# Stepwise mutation of a nanobody against a DUF1858 domain-containing protein

The target is a DUF1858 domain-containing protein from Candidatus Peregrinibacteria.

Target sequence: MHSVTSKPIQRNMRVIDVIALVPGAESLFLEYGLHCVRCSLNTVETLEEGCLGHGMNEEDIDDLIGDLNELFFCQPKRPEKITVTKAGAEALAHVLQKEEDVQQNFVMTFDGRGSFCLECGEEKSVEGHVFFHPDVPNMCIVVDDRILRRIGGAVIDVREGRFTLDIPGDEKCCEEKECTCE

Starting nanobody, numbered sequentially: QVQLQESGGGLVQAGGSLRLSCTTSGLTSSIAILSWFRQAPGEEREFVGAIIESNGSTDYADSVKGRFTISRDNAKNTFYLQMNSLKTEDTAVYYCAAELLGRIRFDRDSQYWGQGTQVTVSS

Co-folded model of the target and the binder:
């Protein structure tokens, strides 16, 4: 059992990862005077570091963390599962084929750019909910509770040489990606 | 620095053949998927085909299937696009793109891209 605390958002989390988990986090940062958080793309700045760098005292930091956790838990309820298509699962299994005698999995984690990615994981260190396509049982994907709450109902597929993650109910811009600070 | 460089483009008559190369350097990890795309003036970038490095599996757009073949030179970290039976509508700038092993990203900016090479097919 992995430990799911009543405060999944903590001071030592990177700002960019909080943005991935908590819809509305950027607006909340602006209310606290924290601007251009995405503009520091090559930084590993934590919530605490960002807050202290903007002159927030300990009480203000605690208030922000509390508000972020409230936003996290107020997200719309999502299915407690994800789906990987047969094509997606087969393509992911092909990526792992170099070590066929080792049971392999992917772990859904933060991409450091405000979203999620899959990393190869060791079977023993895997914590979370396990998903796979029944026709490809040798490849599975592990998703922890926090991420599953954010992406539940998502579909992983492969199209035109790349992998896709389709999260239902997320409004997507049909134009360029989210803005830069320029 | 991961860098991809296309070469081998040029002018060719319809019905002819051309082989493009994609040379990779500065890789931080092995290539998982190598893809070819093309873009004609005023059009969106179009998928041409891809190869999964680990087992050689390939996939192609319907418009090029049977005419184009992707392969790899294991000794040189070079990937090829063999283009046969070329048509005037194959005229475009051709790009290679790579997904690396280790992290599978879902955004369209996750791939590394080359600068492109022009292919012009004359009637």
């Amino acid at each position: 059992m992995h430990s799911v605390t009543s405060k999944p958002i903590q001071r030592n989390m990177r700002v960019i990862d909080v943005i991935a988990l908590v819809p509305g986090a950027e607006s909340l940062f602006l209310e606290y005077g924290l601007h251009c958080v995405r503009c520091s793309l090559n930084t590993v700045e934590t919530l605490e570091e960002g807050c202290l760098g903007h002159g927030m005292n300990e009480e203000d930091i605690d208030d922000l963390i509390g508000d972020l956790n409230e936003l996290f838990f107020c997200q719309p309820k999502r299915p407690e599962k994800i789906t990987v298509t047969k094509a997606g699962a087969e393509a992911l299994a092909h990526v792992l084929q170099k070590e066929e005698d080792v049971q392999q999995n992917f772990v859904m984690t933060f991409d450091g750019r405000g979203s999620f990615c899959l990393e190869c994981g060791e079977e023993k260190s895997v914590e979370g909910h396990v998903f796979f396509h029944p026709d490809v049982p040798n490849m599975c994907i592990v998703v922890d509770d926090r991420i599953l709450r954010r992406i539940g109902g998502a579909v992983i597929d492969v199209r035109e040489g790349r992998f896709t993650l389709d999260i239902p109910g997320d409004e997507k811009c049909c134009e360029e990606k989210e803005c830069t600070c320029e | 620095q991961v860098q991809l460089q296309e070469s081998g483009g040029g002018l060719v008559q319809a019905g002819g053949s051309l082989r493009l190369s994609c040379t990779t350097s500065g890789l931080t990890s092995s290539i998982a998927i190598l893809s070819w795309f093309r873009q004609a003036p005023g059009e969106e970038r179009e998928f041409v085909g891809a190869i999964i490095e680990s087992n050689g599996s390939t996939d192609y757009a319907d418009s090029v299937k049977g005419r184009f073949t992707i392969s790899r030179d294991n000794a040189k970290n070079t990937f090829y696009l063999q283009m046969n039976s070329l048509k005037t509508e194959d005229t475009a700038v051709y790009y290679c793109a790579a997904e690396l092993l280790g992290r599978i990203r879902f955004d369209r900016d996750s791939q590394y891209w080359g600068q492109g090479t022009q292919v012009t097919v004359s009637s």

All structures and binding outcomes here are computed, not measured.

## Round 1. Ile33→Val and Gly102→Ala

If Ile33→Val in CDR1 and Gly102→Ala in CDR3 are introduced, the predicted result is impaired binding. Ile33 originally rests against target Gly161 and Phe163, while Gly102 grazes target Leu118, Glu119 and Cys120. The variant cannot be placed reliably. Valine may shorten a useful contact, or alanine may restrict the loop. The starting nanobody remains the working design.

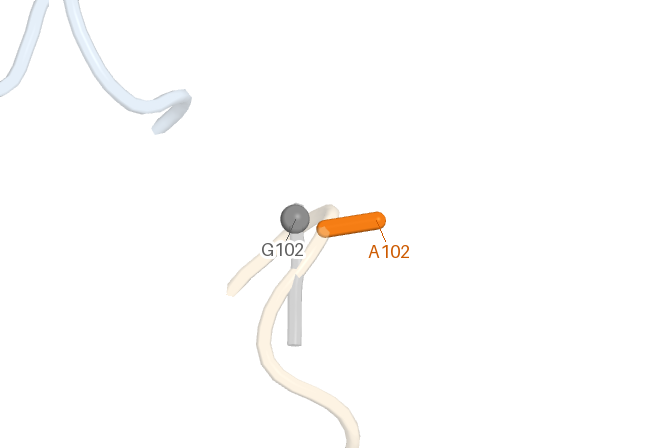
Gly102→Ala, with old side chains gray, new ones orange and target residues blue in all close-ups, although no target residue is near enough to draw here. Dashes in these pictures mark polar contacts in a single prediction; only those that persist from model to model count as bonds in the text.

## Round 2. Ser35→Leu and Phe106→Tyr

Ser35→Leu with Phe106→Tyr yields a binder predicted to grip far less firmly than the working design. Ser35 in CDR1 only brushes target Gly161, but Phe106 in CDR3 sits in a largely hydrophobic pocket that includes target Met108, Phe116, Leu118, Ile156, Phe163 and Leu165. No dependable complex emerges. A buried hydroxyl could be costly, as could leucine's added bulk.

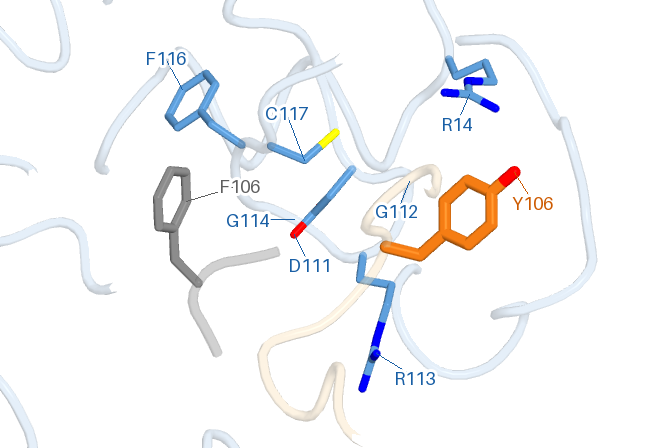
Phe106→Tyr laid onto the earlier design's pose, with target residues including Asp111, Arg113, Phe116 and Cys117.

## Round 3. Phe106→Ser

The predicted affinity of the Phe106→Ser variant comes out far behind that of the working design. This lone mutation leaves the binder without a credible placement. A small polar side chain presumably cannot replace the ring that fills the space among target Phe116, Leu118 and Phe163.

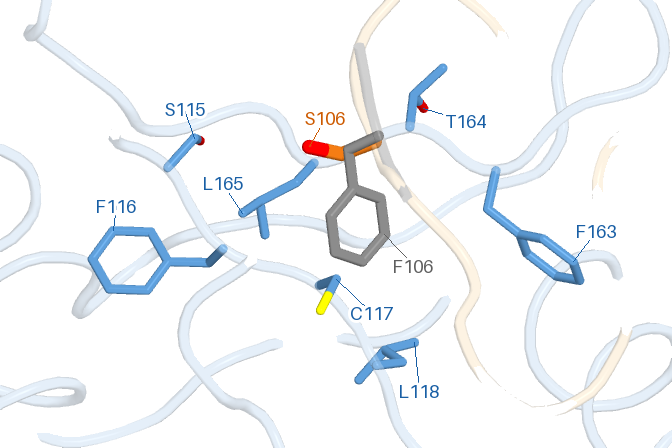
Phe106→Ser among target residues including Phe116, Leu118, Phe163 and Leu165.

## Round 4. Leu101→Asp

The Leu101→Asp variant is set against the working design, and its modelled binding is about the same. Leucine at this CDR3 position lies against Val95 and Lys98 of the target helix. Aspartate only skims Val95, and binder Phe106 loses its backbone hydrogen bond to target Arg162. These contacts appear dispensable here, but the mutation is not kept.

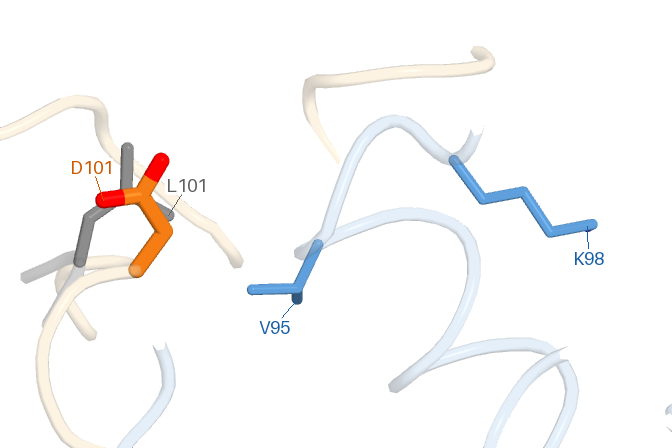
Leu101→Asp beside target Val95 and Lys98.

## Round 5. Ile33→Val and Ile104→Pro

Ile33→Val with Ile104→Pro weakens predicted binding. Ile104 in CDR3 contacts target Leu118 and Phe163 and forms a main-chain hydrogen bond with Leu118, on a target strand. The variant's position is uncertain. Proline lacks an amide hydrogen and could disturb that pairing, although Val33 may share the cost.

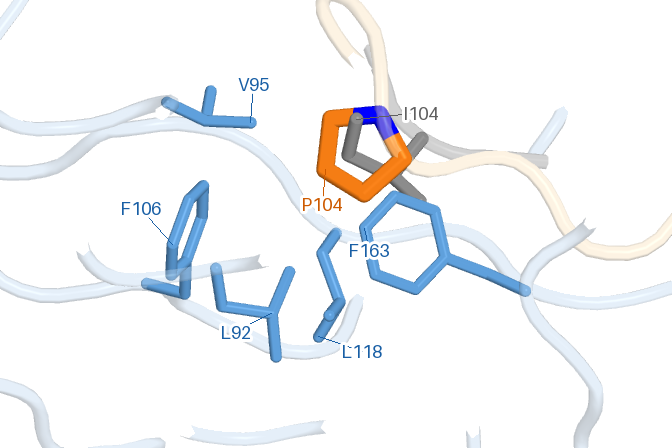
Ile104→Pro with target Leu92, Val95, Phe106, Leu118 and Phe163.

## Round 6. Ile33→Ser and Phe106→Met

If Ile33→Ser and Phe106→Met are introduced, binding is expected to suffer. Both original side chains touch target Phe163, and no clear binding mode survives their replacement. Flexible methionine may fill the pocket less well than a ring, and serine offers little nonpolar surface, but the effects cannot be separated.

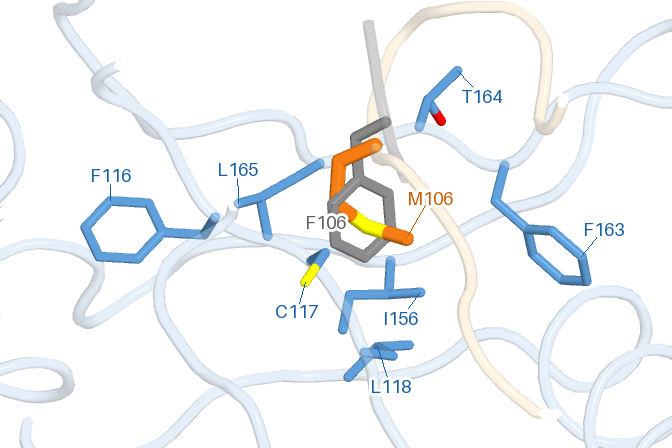
Phe106→Met among target residues including Phe116, Leu118, Ile156 and Phe163.

## Round 7. Ser54→Ala

Ser54→Ala yields a binder predicted to hold the target more firmly than the working design does. This CDR2 residue exchanges a hydrogen bond to the backbone of target His94 for packing against target Lys98. A methyl group may suit the lysine's aliphatic stem, whereas a hydroxyl must shed water to make its bond. Ala54 is carried forward.

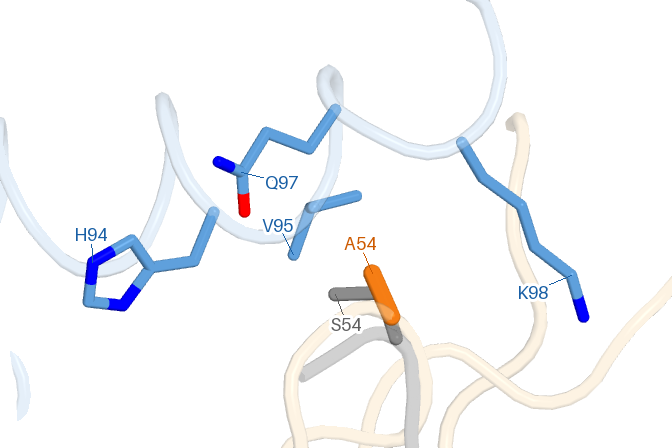
Ser54→Ala beside target His94, Val95, Gln97 and Lys98.

## Round 8. Arg105→Leu

The computed affinity of the Arg105→Leu variant falls behind that of the working design. Arg105 in CDR3 lies against target Arg113 despite their shared positive charge, yet the neutral replacement gives no trustworthy complex. Arginine's packing or its compatibility with solvent may outweigh the repulsion, though the contacts do not settle this.

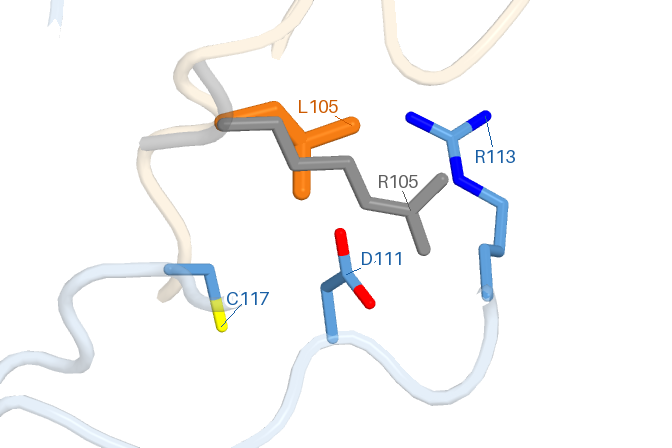
Arg105→Leu near target Asp111, Arg113 and Cys117.

## Round 9. Ser57→Arg and Leu101→Val

Set against the working design, the variant with Ser57→Arg and Leu101→Val shows inferior predicted binding. Ser57 in CDR2 grazes target His94, whereas arginine finds no stable partner. Val101 retains target Val95 but loses Lys98. Binder Phe106 gains contact with target Ile156 and loses its bond to Arg162. Similar losses are tolerated in round 4, so they do not readily explain this decline.

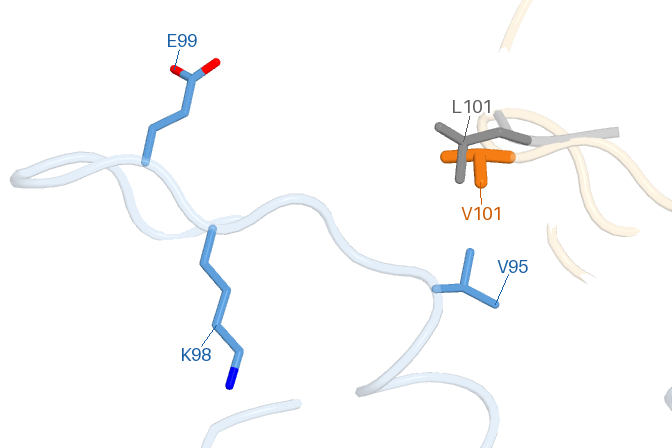
Leu101→Val beside target Val95, Lys98 and Glu99.

## Round 10. Asp107→Ser and Gln111→Ile

Asp107→Ser with Gln111→Ile, both in CDR3, greatly weakens modelled binding. Asp107 forms a salt bridge with target Arg113 while lying near the like-charged target Asp111. Binder Gln111 lightly touches target Gly161 and Arg162. The variant has no reliable orientation, which could reflect the lost charge, the lost polar amide or both.

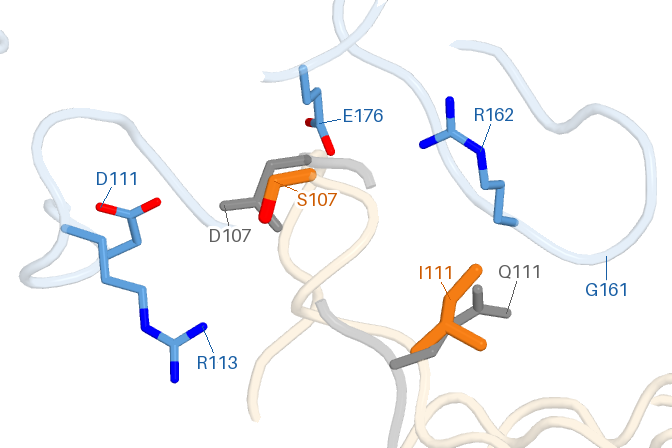
Asp107→Ser and Gln111→Ile with target Asp111, Arg113, Gly161, Arg162 and Glu176.

## Round 11. Ser30→Arg and Asp107→Asn

If Ser30→Arg and Asp107→Asn are introduced, the prediction is for poorer binding. Ser30 in CDR1 just reaches target Lys98, while arginine makes no lasting contact. Asn107 loses the salt bridge to target Arg113 and only brushes target Ser115. Both mutations make the binder more positive near basic target residues, which may be unfavorable.

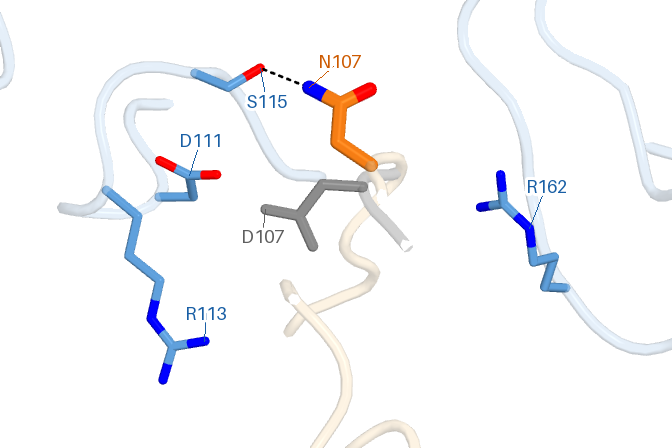
Asp107→Asn near target Asp111, Arg113, Ser115 and Arg162.

## Round 12. Ile33→Thr and Leu101→Phe

Ile33→Thr with Leu101→Phe yields a binder expected to grip much less firmly than the working design. The new contacts are unknown because the complex is poorly defined. Threonine may be too polar beside target Phe163, and phenylalanine may be too bulky for leucine's place against target Val95 and Lys98.

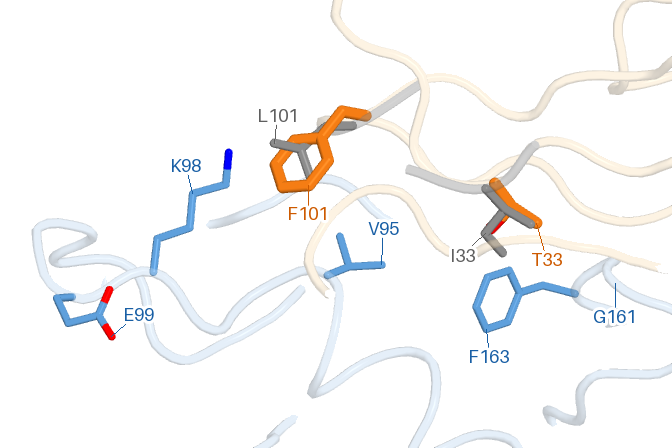
Leu101→Phe and Ile33→Thr with target Val95, Lys98, Glu99, Gly161 and Phe163.

## Round 13. Ile52→Thr

The predicted affinity of the Ile52→Thr variant trails that of the working design. Ile52 in CDR2 nestles against target Ala91, whereas threonine meets target His94 instead. Binder Gln111 also gains packing against target Arg162. The nonpolar contact with Ala91 seems to be worth more than these replacements.

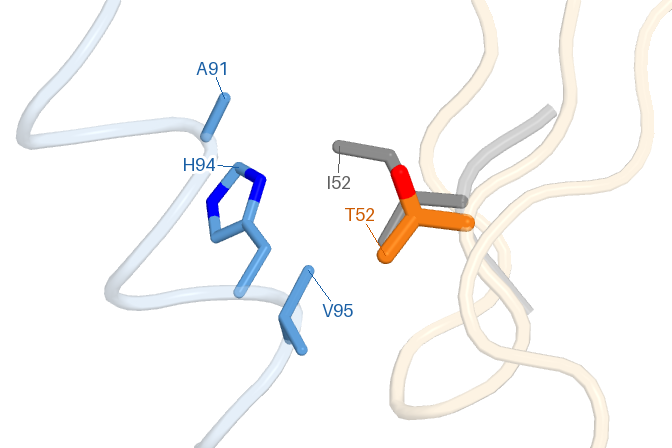
Ile52→Thr beside target Ala91, His94 and Val95.

## Round 14. Ile33→Phe and Ala54→Arg

The variant with Ile33→Phe and Ala54→Arg is compared with the working design, and its computed binding is inferior. It does not settle into a convincing complex. The ring may crowd target Gly161 and Phe163, and arginine brings a positive charge to where alanine touches target Lys98. Either could account for the loss.

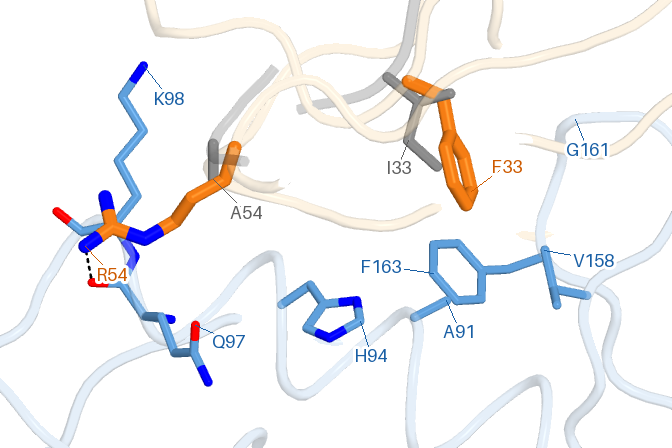
Ala54→Arg and Ile33→Phe with target residues including His94, Lys98, Gly161 and Phe163.

## Round 15. Arg103→Lys

Arg103→Lys has essentially no effect on predicted binding. Lysine preserves this CDR3 position's salt bridge to target Glu119 and its packing against Cys117 and Glu119. The hydrogen bond to the target Phe110 backbone disappears, as does binder Asp107's salt bridge, while Ala54 gains contact with target His94. A long cationic side chain appears sufficient. The working design keeps arginine.

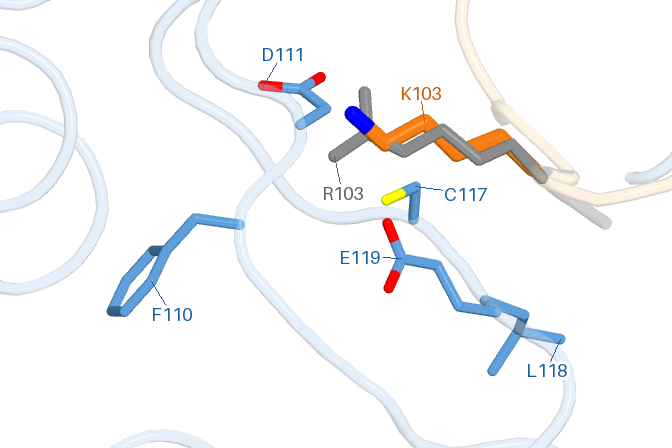
Arg103→Lys with target Phe110, Asp111, Cys117, Leu118 and Glu119.

## Round 16. Ala54→Met and Glu99→Val

If Ala54→Met and Glu99→Val are introduced, the predicted result is a large improvement in binding. Met54 lies against target His94 and Gln97 rather than Lys98. In CDR3, Glu99 only skims target Gly161 and Arg162, whereas valine packs against Arg162. Binder Phe106 also gains contact with target Ile156. Better nonpolar packing is a plausible cause, though neither mutation is tested alone. Both are carried forward.

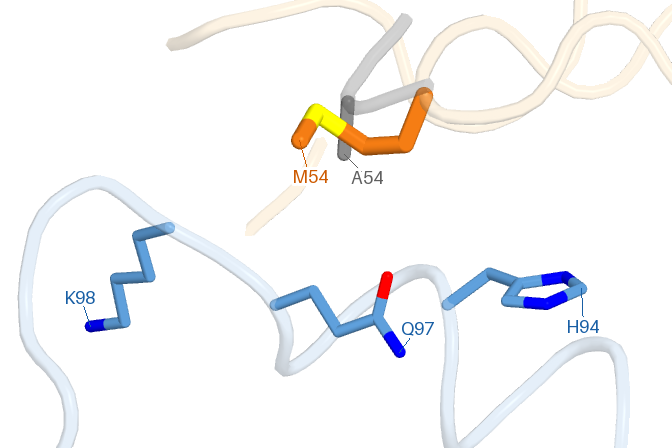
Ala54→Met beside target His94, Gln97 and Lys98.

## Round 17. Met54→Ala and Arg108→Pro

Met54→Ala with Arg108→Pro improves predicted binding. Ala54 retains target His94 but gives up Gln97. In CDR3, Arg108 holds a positive charge near target Arg162, whereas proline packs against that residue. Relief of repulsion or a stiffer loop may help, although proline's share is not isolated. Methionine appears unnecessary in this setting, and both mutations are kept.

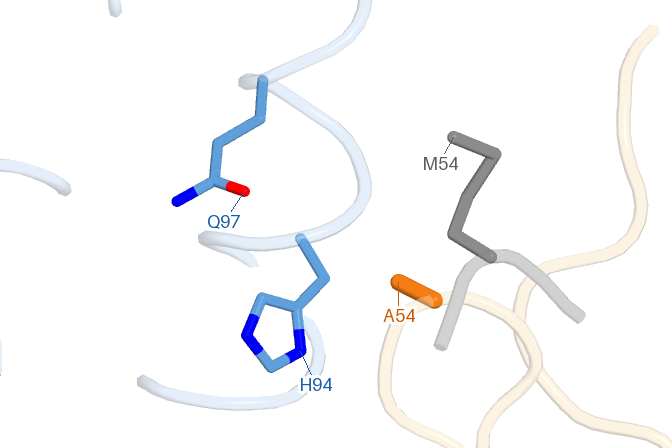
Met54→Ala beside target His94 and Gln97.

## Final design

The best design is that of round 17, which differs from the start by Ser54→Ala, Glu99→Val and Arg108→Pro. Its interface is confidently modelled, and it is predicted to bind far better than the starting nanobody.

Final sequence: QVQLQESGGGLVQAGGSLRLSCTTSGLTSSIAILSWFRQAPGEEREFVGAIIEANGSTDYADSVKGRFTISRDNAKNTFYLQMNSLKTEDTAVYYCAAVLLGRIRFDPDSQYWGQGTQVTVSS

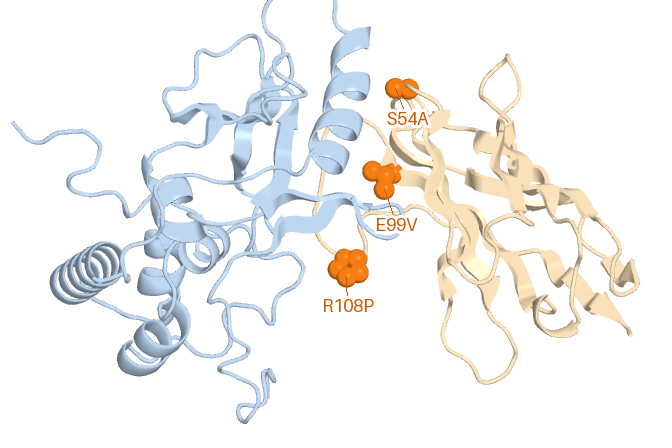
The final complex, with the target pale blue, the binder pale orange and side chains that differ from the start as orange spheres.

## What the predictions favor

CDR3 carries most of the interface. The predictions favor binder Phe106 in the hydrophobic pocket, Ile104 paired with target Leu118, and arginine or lysine at 103 opposite target Glu119. They also favor retaining Arg105 and, less certainly, Asp107 beside target Arg113. Around target Arg162, the best design places compact nonpolar Val99 and Pro108, while Gln111 hydrogen-bonds to the target Gly161 backbone.

Along the target helix, the predictions favor Ile52 and a nonpolar residue at 54, where alanine suffices. Position 101 tolerates aspartate as well as leucine. Ile33 seems worth keeping against target Phe163, although every replacement comes with a second mutation.

The clearest changes to avoid are serine at 106, leucine at 105 and threonine at 52. On the weaker evidence of paired mutations, the predictions also disfavor tyrosine or methionine at 106, proline at 104, and added arginines facing target His94 and Lys98.